Scientist: The target is a carrier domain-containing protein: MITSKVHAIWGRALNRDDFSDDDNFFILGGNSLTMTRIQREIHAEIGVAVPMDLLFRKSTVKEISEHIGAALSAD

The starting nanobody, numbered sequentially along its chain, is: EVQLVESGGGLVQPGGSLTLSCAASGFTFSNADMAWYRQAPGKKRELVAFIMVVGIPFYMDSVKGRFTISRDNAKNSVYLQMNSLRAEDTAVYYCAANDLVLNRLSWGQGTLVTVSS

A model of the two together, with the target as the first chain:
């Protein structure tokens, strides 16, 4: 559920759908502008504000989805 | 043609230091986010450090406090200062440029860093 939403957000930002949840965002062609878009869309669609430095450090769908899930559970 | 040429790799003892350099050409350097990646044998290529066009750096947890990325737009160069090196830092290190205007990712050829006694 969270992972599927994050995967879709990444796919729109990268304009591709041929990647796994373990693939690194920047290796797939992402950059700081597309990461900013991802940050906004995660907030809009999931309701979690993820700091930019965390997005760079958790730069796979799997990693950031784990963070988002933990953040939602702490509420 | 985009070129990213890494240098500064070599053999170093644990606890030692190295400075990697990446000379860039063939694109507008100031339009690109710059990064260092590394790939150890049998592992996926992983981000090490990232520096935005505006000069803001980001580091993976494994290198934070030990590595410093910097850029010099006048010299079209990005650097990685590596201190307190460990055996697990052994890898081929790649310079990468992500041109924000052209939405184009380019890679260097890599430079080998071996941390061994």
């Amino acid at each position: 559920m969270i992972t599927s939403k994050v995967h879709a957000i990444w796919g729109r930002a990268l304009n591709r759908d041929d990647f796994s949840d373990d693939d690194n965002f920047f290796i797939l062609g992402g950059n700081s502008l597309t990461m900013t878009r991802i940050q906004r869309e995660i907030h809009a669609e999931i309701g979690v504000a993820v700091p930019m430095d965390l997005l760079f450090r958790k730069s796979t769908v799997k990693e950031i989805s784990e963070h988002i899930g933990a953040a939602l559970s702490a509420d | 043609e985009v070129q990213l040429v890494e240098s500064g790799g070599g053999l170093v003892q644990p606890g030692g230091s190295l400075t990697l350099s990446c000379a860039a050409s063939g694109f507008t350097f100031s339009n690109a986010d710059m990064a260092w990646y590394r790939q150890a044998p049998g592992k996926k290529r992983e981000l090490v450090a990232f520096i935005m066009v505006v000069g803001i750096p980001f580091y993976m947890d494994s290198v934070k406090g030990r590595f410093t990325i910097s850029r010099d737009n006048a010299k079209n160069s990005v650097y990685l200062q590596m201190n307190s090196l460990r055996a697990e830092d052994t890898a081929v290190y790649y310079c990468a440029a992500n041109d924000l205007v052209l939405n184009r990712l380019s890679w260097g050829q890599g430079t080998l860093v071996t941390v061994s006694s």

Colleague: Every structure and binding outcome here is predicted rather than measured.

Scientist: In CDR3, Asn98 hydrogen-bonds to the target's Gly30 backbone, and Asn103 to target Asn31. Can I order N98D+N103Q without worrying about losing binding?

Colleague: No, predicted binding drops, so the parent stays. No reliable pose emerges, so contacts can't explain the loss, and either mutation could be responsible.

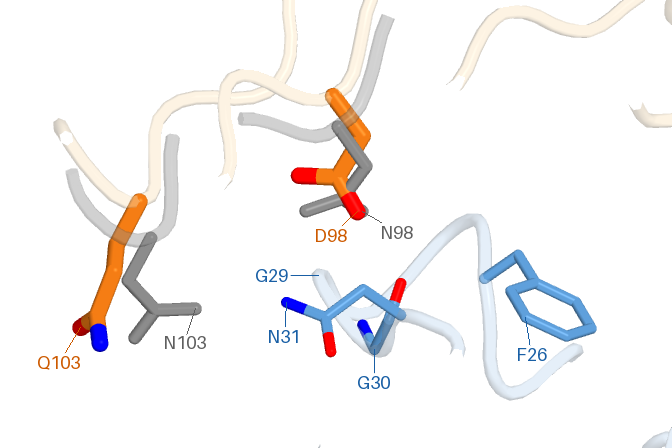
N98D+N103Q near target Gly30 and Asn31, with old side chains gray, new ones orange and target residues blue. Here and below, any dashes link polar atoms that lie close in one sampled model; the discussion ignores those that don't recur across predictions.

Scientist: Asp33 in CDR1 hydrogen-bonds to both the backbone and side chain of target Ser32. Is D33L an upgrade or a downgrade?

Colleague: A predicted downgrade, with no dependable pose. Leucine's side chain can't accept hydrogen bonds, which probably costs the binder an anchor.

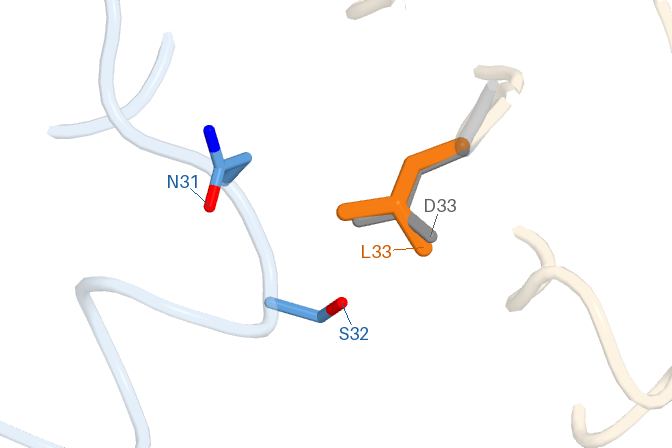
D33L laid onto the parent's pose, beside target Asn31 and Ser32.

Scientist: Phe58 in CDR2 rests against target Asp53 and Phe56. Would F58Y count as affinity-maturing?

Colleague: No, predicted affinity stays about flat, and Phe58 remains. Tyrosine touches the same residues, its hydroxyl apparently adding little.

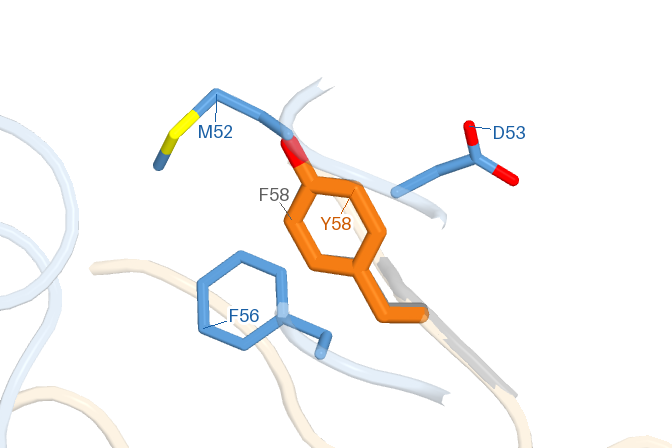
F58Y beside target Met52, Asp53 and Phe56.

Scientist: Phe50, also in CDR2, contacts target Phe26 and Phe56. Is F50Y an improvement or a regression?

Colleague: A predicted improvement, and it becomes the parent. The ring keeps both contacts and adds a hydrogen bond to the target's Ser32 backbone, the likely source of the gain. Elsewhere, binder Phe58 picks up target Met52, while Asn98 loses its bond to target Gly30 and Leu105 loses contact with target Ile27.

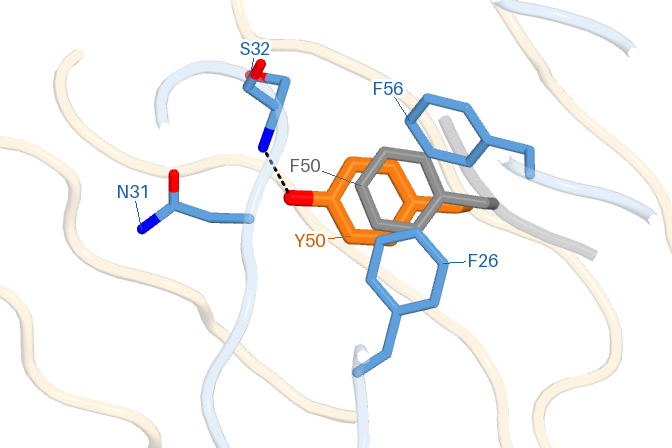
F50Y among target Phe26, Ser32 and Phe56.

Scientist: The binder's own Met52, in CDR2, touches target Ser32, and Leu100 in CDR3 lies against target Asn31 and Leu33. Suppose M52T+L100R were introduced. What would happen?

Colleague: Binding is expected to weaken. Thr52 still touches Ser32, but Arg100 contacts only Asn31. Losing the hydrophobic contact with Leu33 may matter, though this variant can't separate the two mutations.

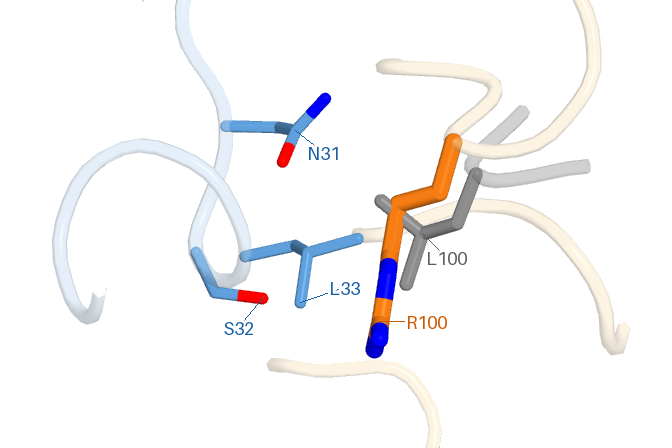
L100R, from M52T+L100R, near target Asn31, Ser32 and Leu33.

Scientist: Can I safely order L100R alone, replacing just that leucine against target Asn31 and Leu33?

Colleague: No, computed binding drops here too. Arg100 keeps both neighbors, binder Asn98 regains its bond to target Gly30, and Leu105 meets target Ile27 and Gly29. Those contacts don't explain the decline; perhaps a charged group suits the nonpolar Leu33 poorly.

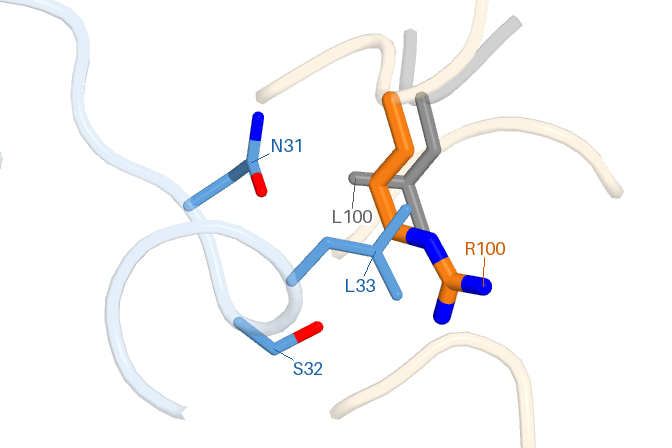
L100R near target Asn31, Ser32 and Leu33.

Scientist: In the Tyr50 parent, Phe58 touches target Met52, Asp53 and Phe56. Is F58Y an upgrade or a downgrade here?

Colleague: Neither; a sideways move in the prediction, so it isn't kept. All those contacts persist, suggesting the shared ring does the work.

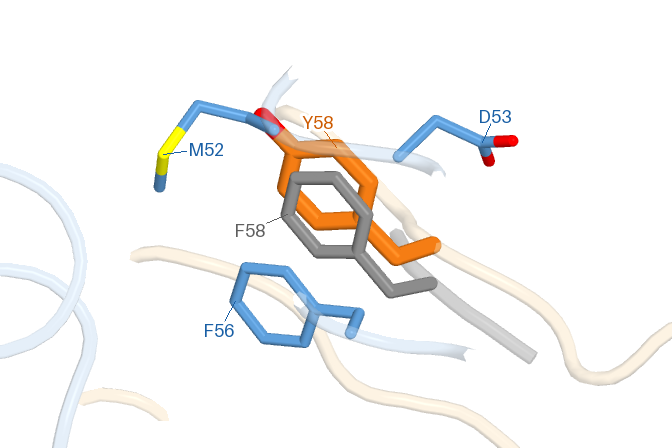
F58Y with target Met52, Asp53 and Phe56.

Scientist: Binder Tyr50 sits against target Phe26 and Phe56 and bonds to the Ser32 backbone. Would Y50M mature affinity?

Colleague: No, it sharply erodes predicted affinity. Methionine reaches both phenylalanines, and binder Leu47 adds contact with Phe56, but the hydrogen bond is gone. Hydrophobic contact alone seems a poor substitute for a ring bearing a hydroxyl.

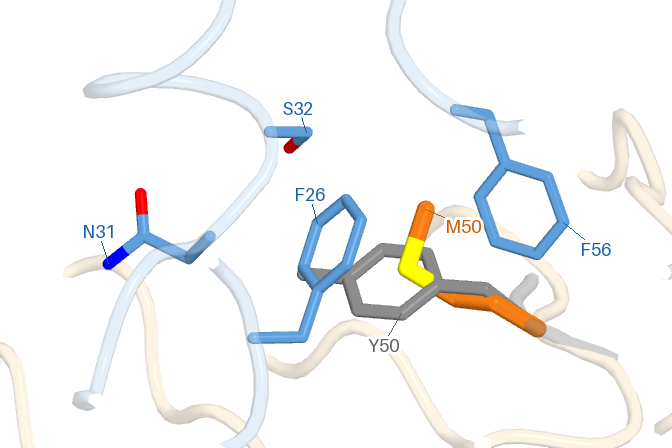
Y50M among target Phe26, Ser32 and Phe56.

Scientist: Is Y50W, replacing that same ring and hydrogen bond donor, an improvement or a regression over the parent?

Colleague: A modelled regression. Tryptophan keeps target Phe26 and Phe56 and reaches Asn31, which binder Asn98 stops touching. The Ser32 bond disappears, probably because the indole can't place its donor where tyrosine does.

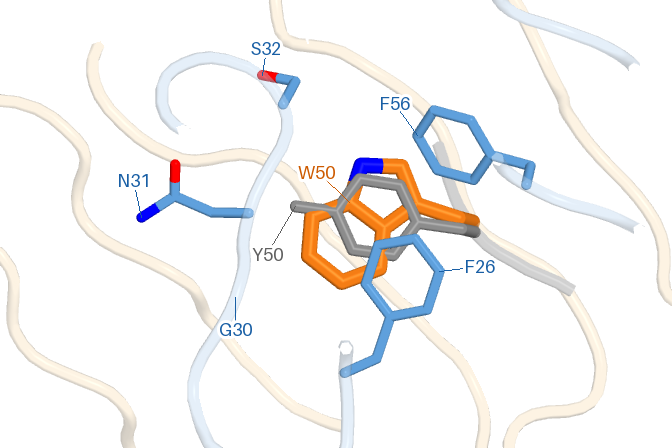
Y50W among target Phe26, Asn31, Ser32 and Phe56.

Scientist: Suppose Y50H replaced that tyrosine instead. What would happen to binding?

Colleague: It is predicted to weaken greatly. Histidine touches both target phenylalanines but makes no bond to Ser32, plausibly because it is too short. Binder Phe58 also loses target Met52, while Leu105 regains target Ile27. Tyr50 stays.

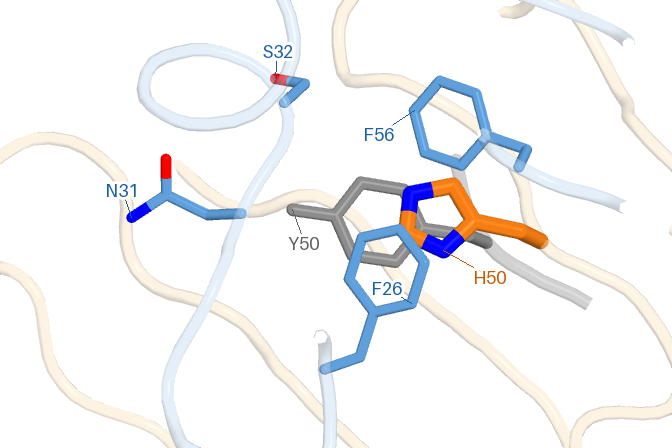
Y50H among target Phe26, Ser32 and Phe56.

Scientist: Back to binder Leu100, against target Asn31 and Leu33. Can I order L100F without risking binding?

Colleague: No, predicted binding falls steeply. Phenylalanine keeps both contacts and binder Asn98 recovers its bond to target Gly30, so the contacts leave this unexplained. A flat, rigid ring may fit less well than branched leucine.

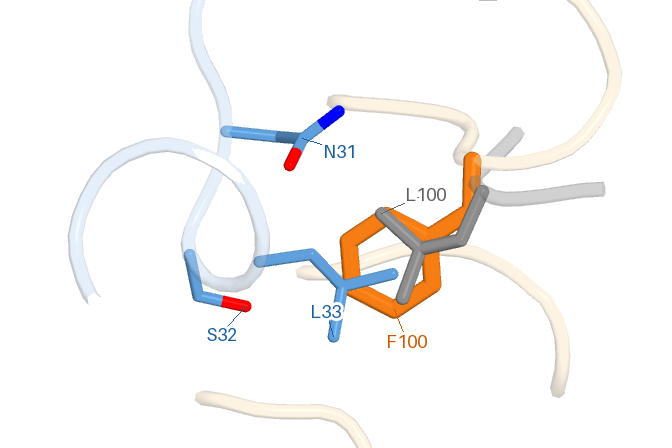
L100F near target Asn31, Ser32 and Leu33.

Scientist: D33N puts an amide in place of the carboxylate that bonds to target Ser32. Upgrade or downgrade?

Colleague: A large predicted downgrade, with no trustworthy pose. Asparagine is nearly the same size, so the site probably depends on aspartate's charge or its paired acceptor oxygens.

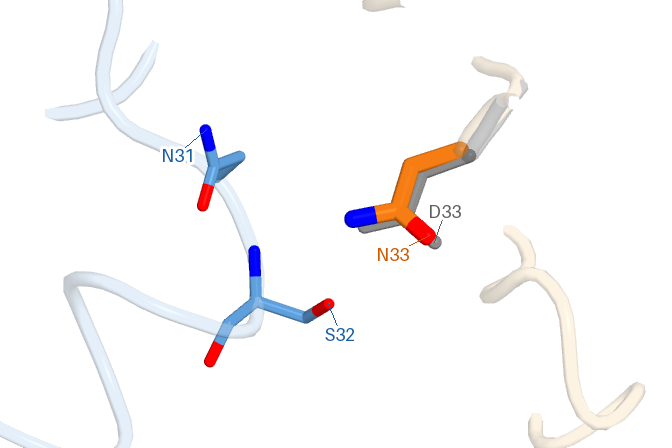
D33N laid onto the parent's pose, beside target Asn31 and Ser32.

Scientist: Binder Met52 touches target Ser32, and Asn98 currently leans on target Asn31. Would M52T+N98H be affinity-maturing?

Colleague: Yes, predicted affinity rises greatly, and both mutations join Tyr50 in the parent. Thr52 only grazes Ser32. His98 meets target Phe26 and hydrogen-bonds to the Gly30 backbone, while binder Leu105 regains target Ile27. A ring that can donate a hydrogen bond may suit that spot, but neither mutation appears alone, so the credit belongs to the pair.

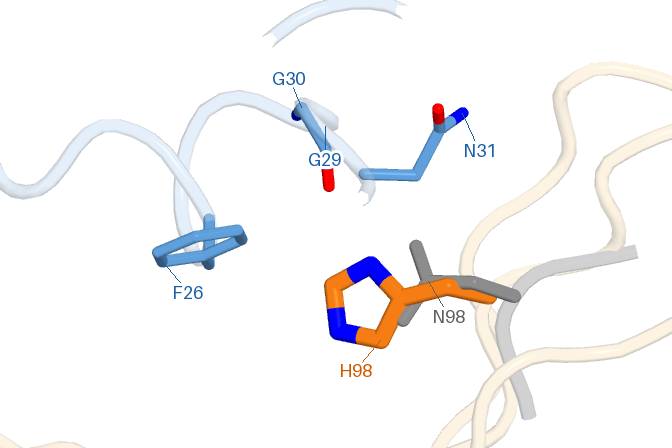
N98H, from M52T+N98H, near target Phe26, Gly30 and Asn31.

Scientist: Binder Asp33 still holds the backbone and side chain of target Ser32. Is D33E an improvement or a regression over this parent?

Colleague: A computed regression. Glutamate keeps both bonds and presses against Ser32, but binder Tyr50 loses its own bond there, and Phe58 loses target Met52. The extra length may nudge the surrounding interface out of place.

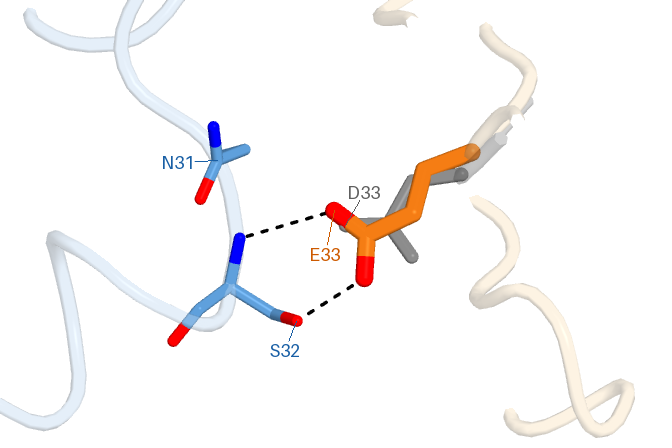
D33E beside target Asn31 and Ser32.

Scientist: In CDR3, Leu100 contacts target Asn31 and Leu33, and Leu105 contacts target Ile27. What would happen with L100F+L105Y?

Colleague: Modelled binding weakens severely. Phe100 keeps the same neighbors, while Tyr105 trades Ile27 for target Phe26. L100F alone is very damaging in the earlier parent and may account for this, leaving the effect of L105Y unclear.

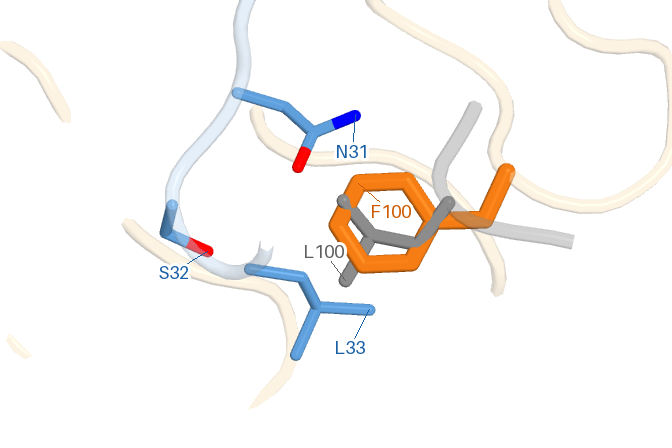
L100F, from L100F+L105Y, near target Asn31 and Leu33.

Scientist: Binder Phe58 covers target Met52, Asp53 and Phe56, with Leu100 still against target Asn31 and Leu33. Can I order F58V+L100H without losing binding?

Colleague: No, binding is expected to drop. Val58 reaches only Phe56, while His100 keeps its neighbors and adds a hydrogen bond to target Ser32. Lost packing may outweigh that bond, although either mutation could be at fault.

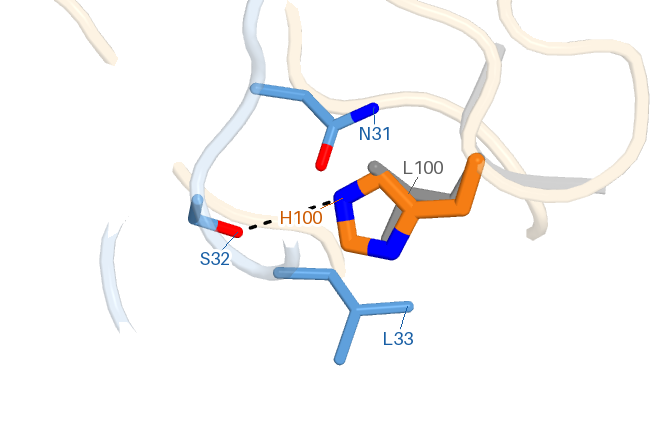
L100H, from F58V+L100H, near target Asn31, Ser32 and Leu33.

Scientist: D33T puts a hydroxyl side chain where aspartate bonds to target Ser32. Is that an upgrade or a downgrade?

Colleague: A large downgrade in the prediction, and the pose is uncertain. Short, neutral threonine probably can't reproduce the carboxylate's hold.

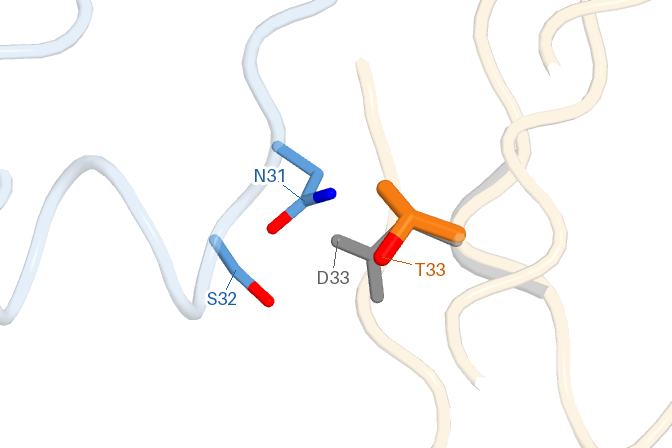
D33T laid onto the parent's pose, beside target Asn31 and Ser32.

Scientist: Would F58K, replacing the ring against target Met52, Asp53 and Phe56, mature affinity?

Colleague: No, it erodes computed affinity. Lysine forms a salt bridge with Asp53 and still touches Phe56, but loses target Met52. The charge pair apparently doesn't repay the ring's packing, perhaps because both charges must shed water.

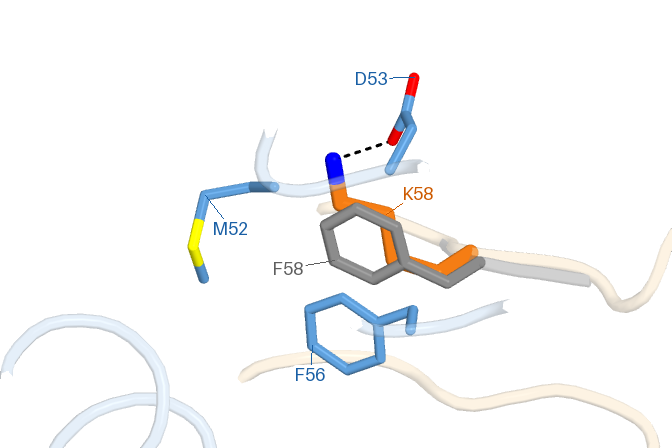
F58K beside target Met52, Asp53 and Phe56.

Scientist: With Phe58 on those same target residues, is F58Y an improvement or a regression over the current parent?

Colleague: Neither; it is predicted to perform on par, so Phe58 stays. The contacts are unchanged, and the hydroxyl again seems to find no partner.

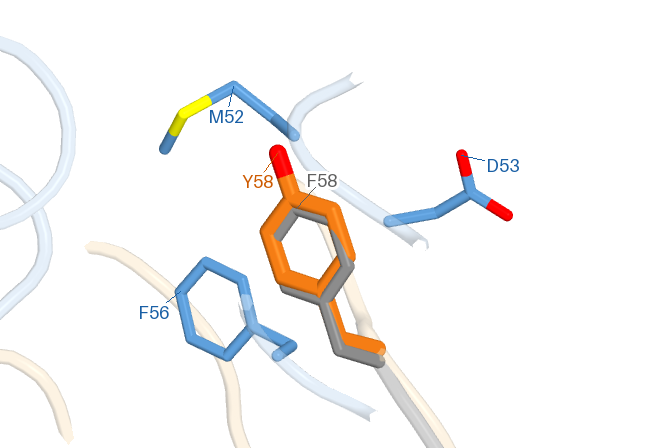
F58Y alongside target Met52, Asp53 and Phe56.

Scientist: Which design comes out best overall?

Colleague: The one carrying F50Y+M52T+N98H, predicted to bind far better than the start, with a confidently modelled interface: EVQLVESGGGLVQPGGSLTLSCAASGFTFSNADMAWYRQAPGKKRELVAYITVVGIPFYMDSVKGRFTISRDNAKNSVYLQMNSLRAEDTAVYYCAAHDLVLNRLSWGQGTLVTVSS

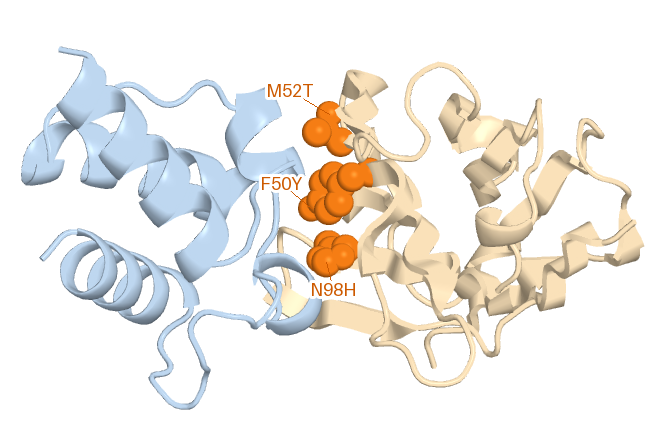
The final complex, with the target pale blue, the binder pale orange and the side chains changed by F50Y+M52T+N98H as orange spheres.

Scientist: So what does this target want from a binder?

Colleague: The predictions favor precisely placed hydrogen bonds to target Ser32, next to aromatic packing over its Phe26 and Phe56. On the binder, that means a short carboxylate at 33, tyrosine at 50, phenylalanine or tyrosine at 58, leucine at 100, and Thr52 together with His98.

Unvaried framework residues complete the modelled interface: Tyr37, Arg45 and Trp107 join CDR3's Leu105 around target Ile27, Leu47 touches target Phe26, and Met60 and Asp61 meet target Arg57, the aspartate through a salt bridge.

The predictions disfavor neutralizing or lengthening binder Asp33, giving up Tyr50's hydrogen bond, trading the ring at 58 for lysine, and putting arginine or phenylalanine at 100, even when new contacts appear in exchange.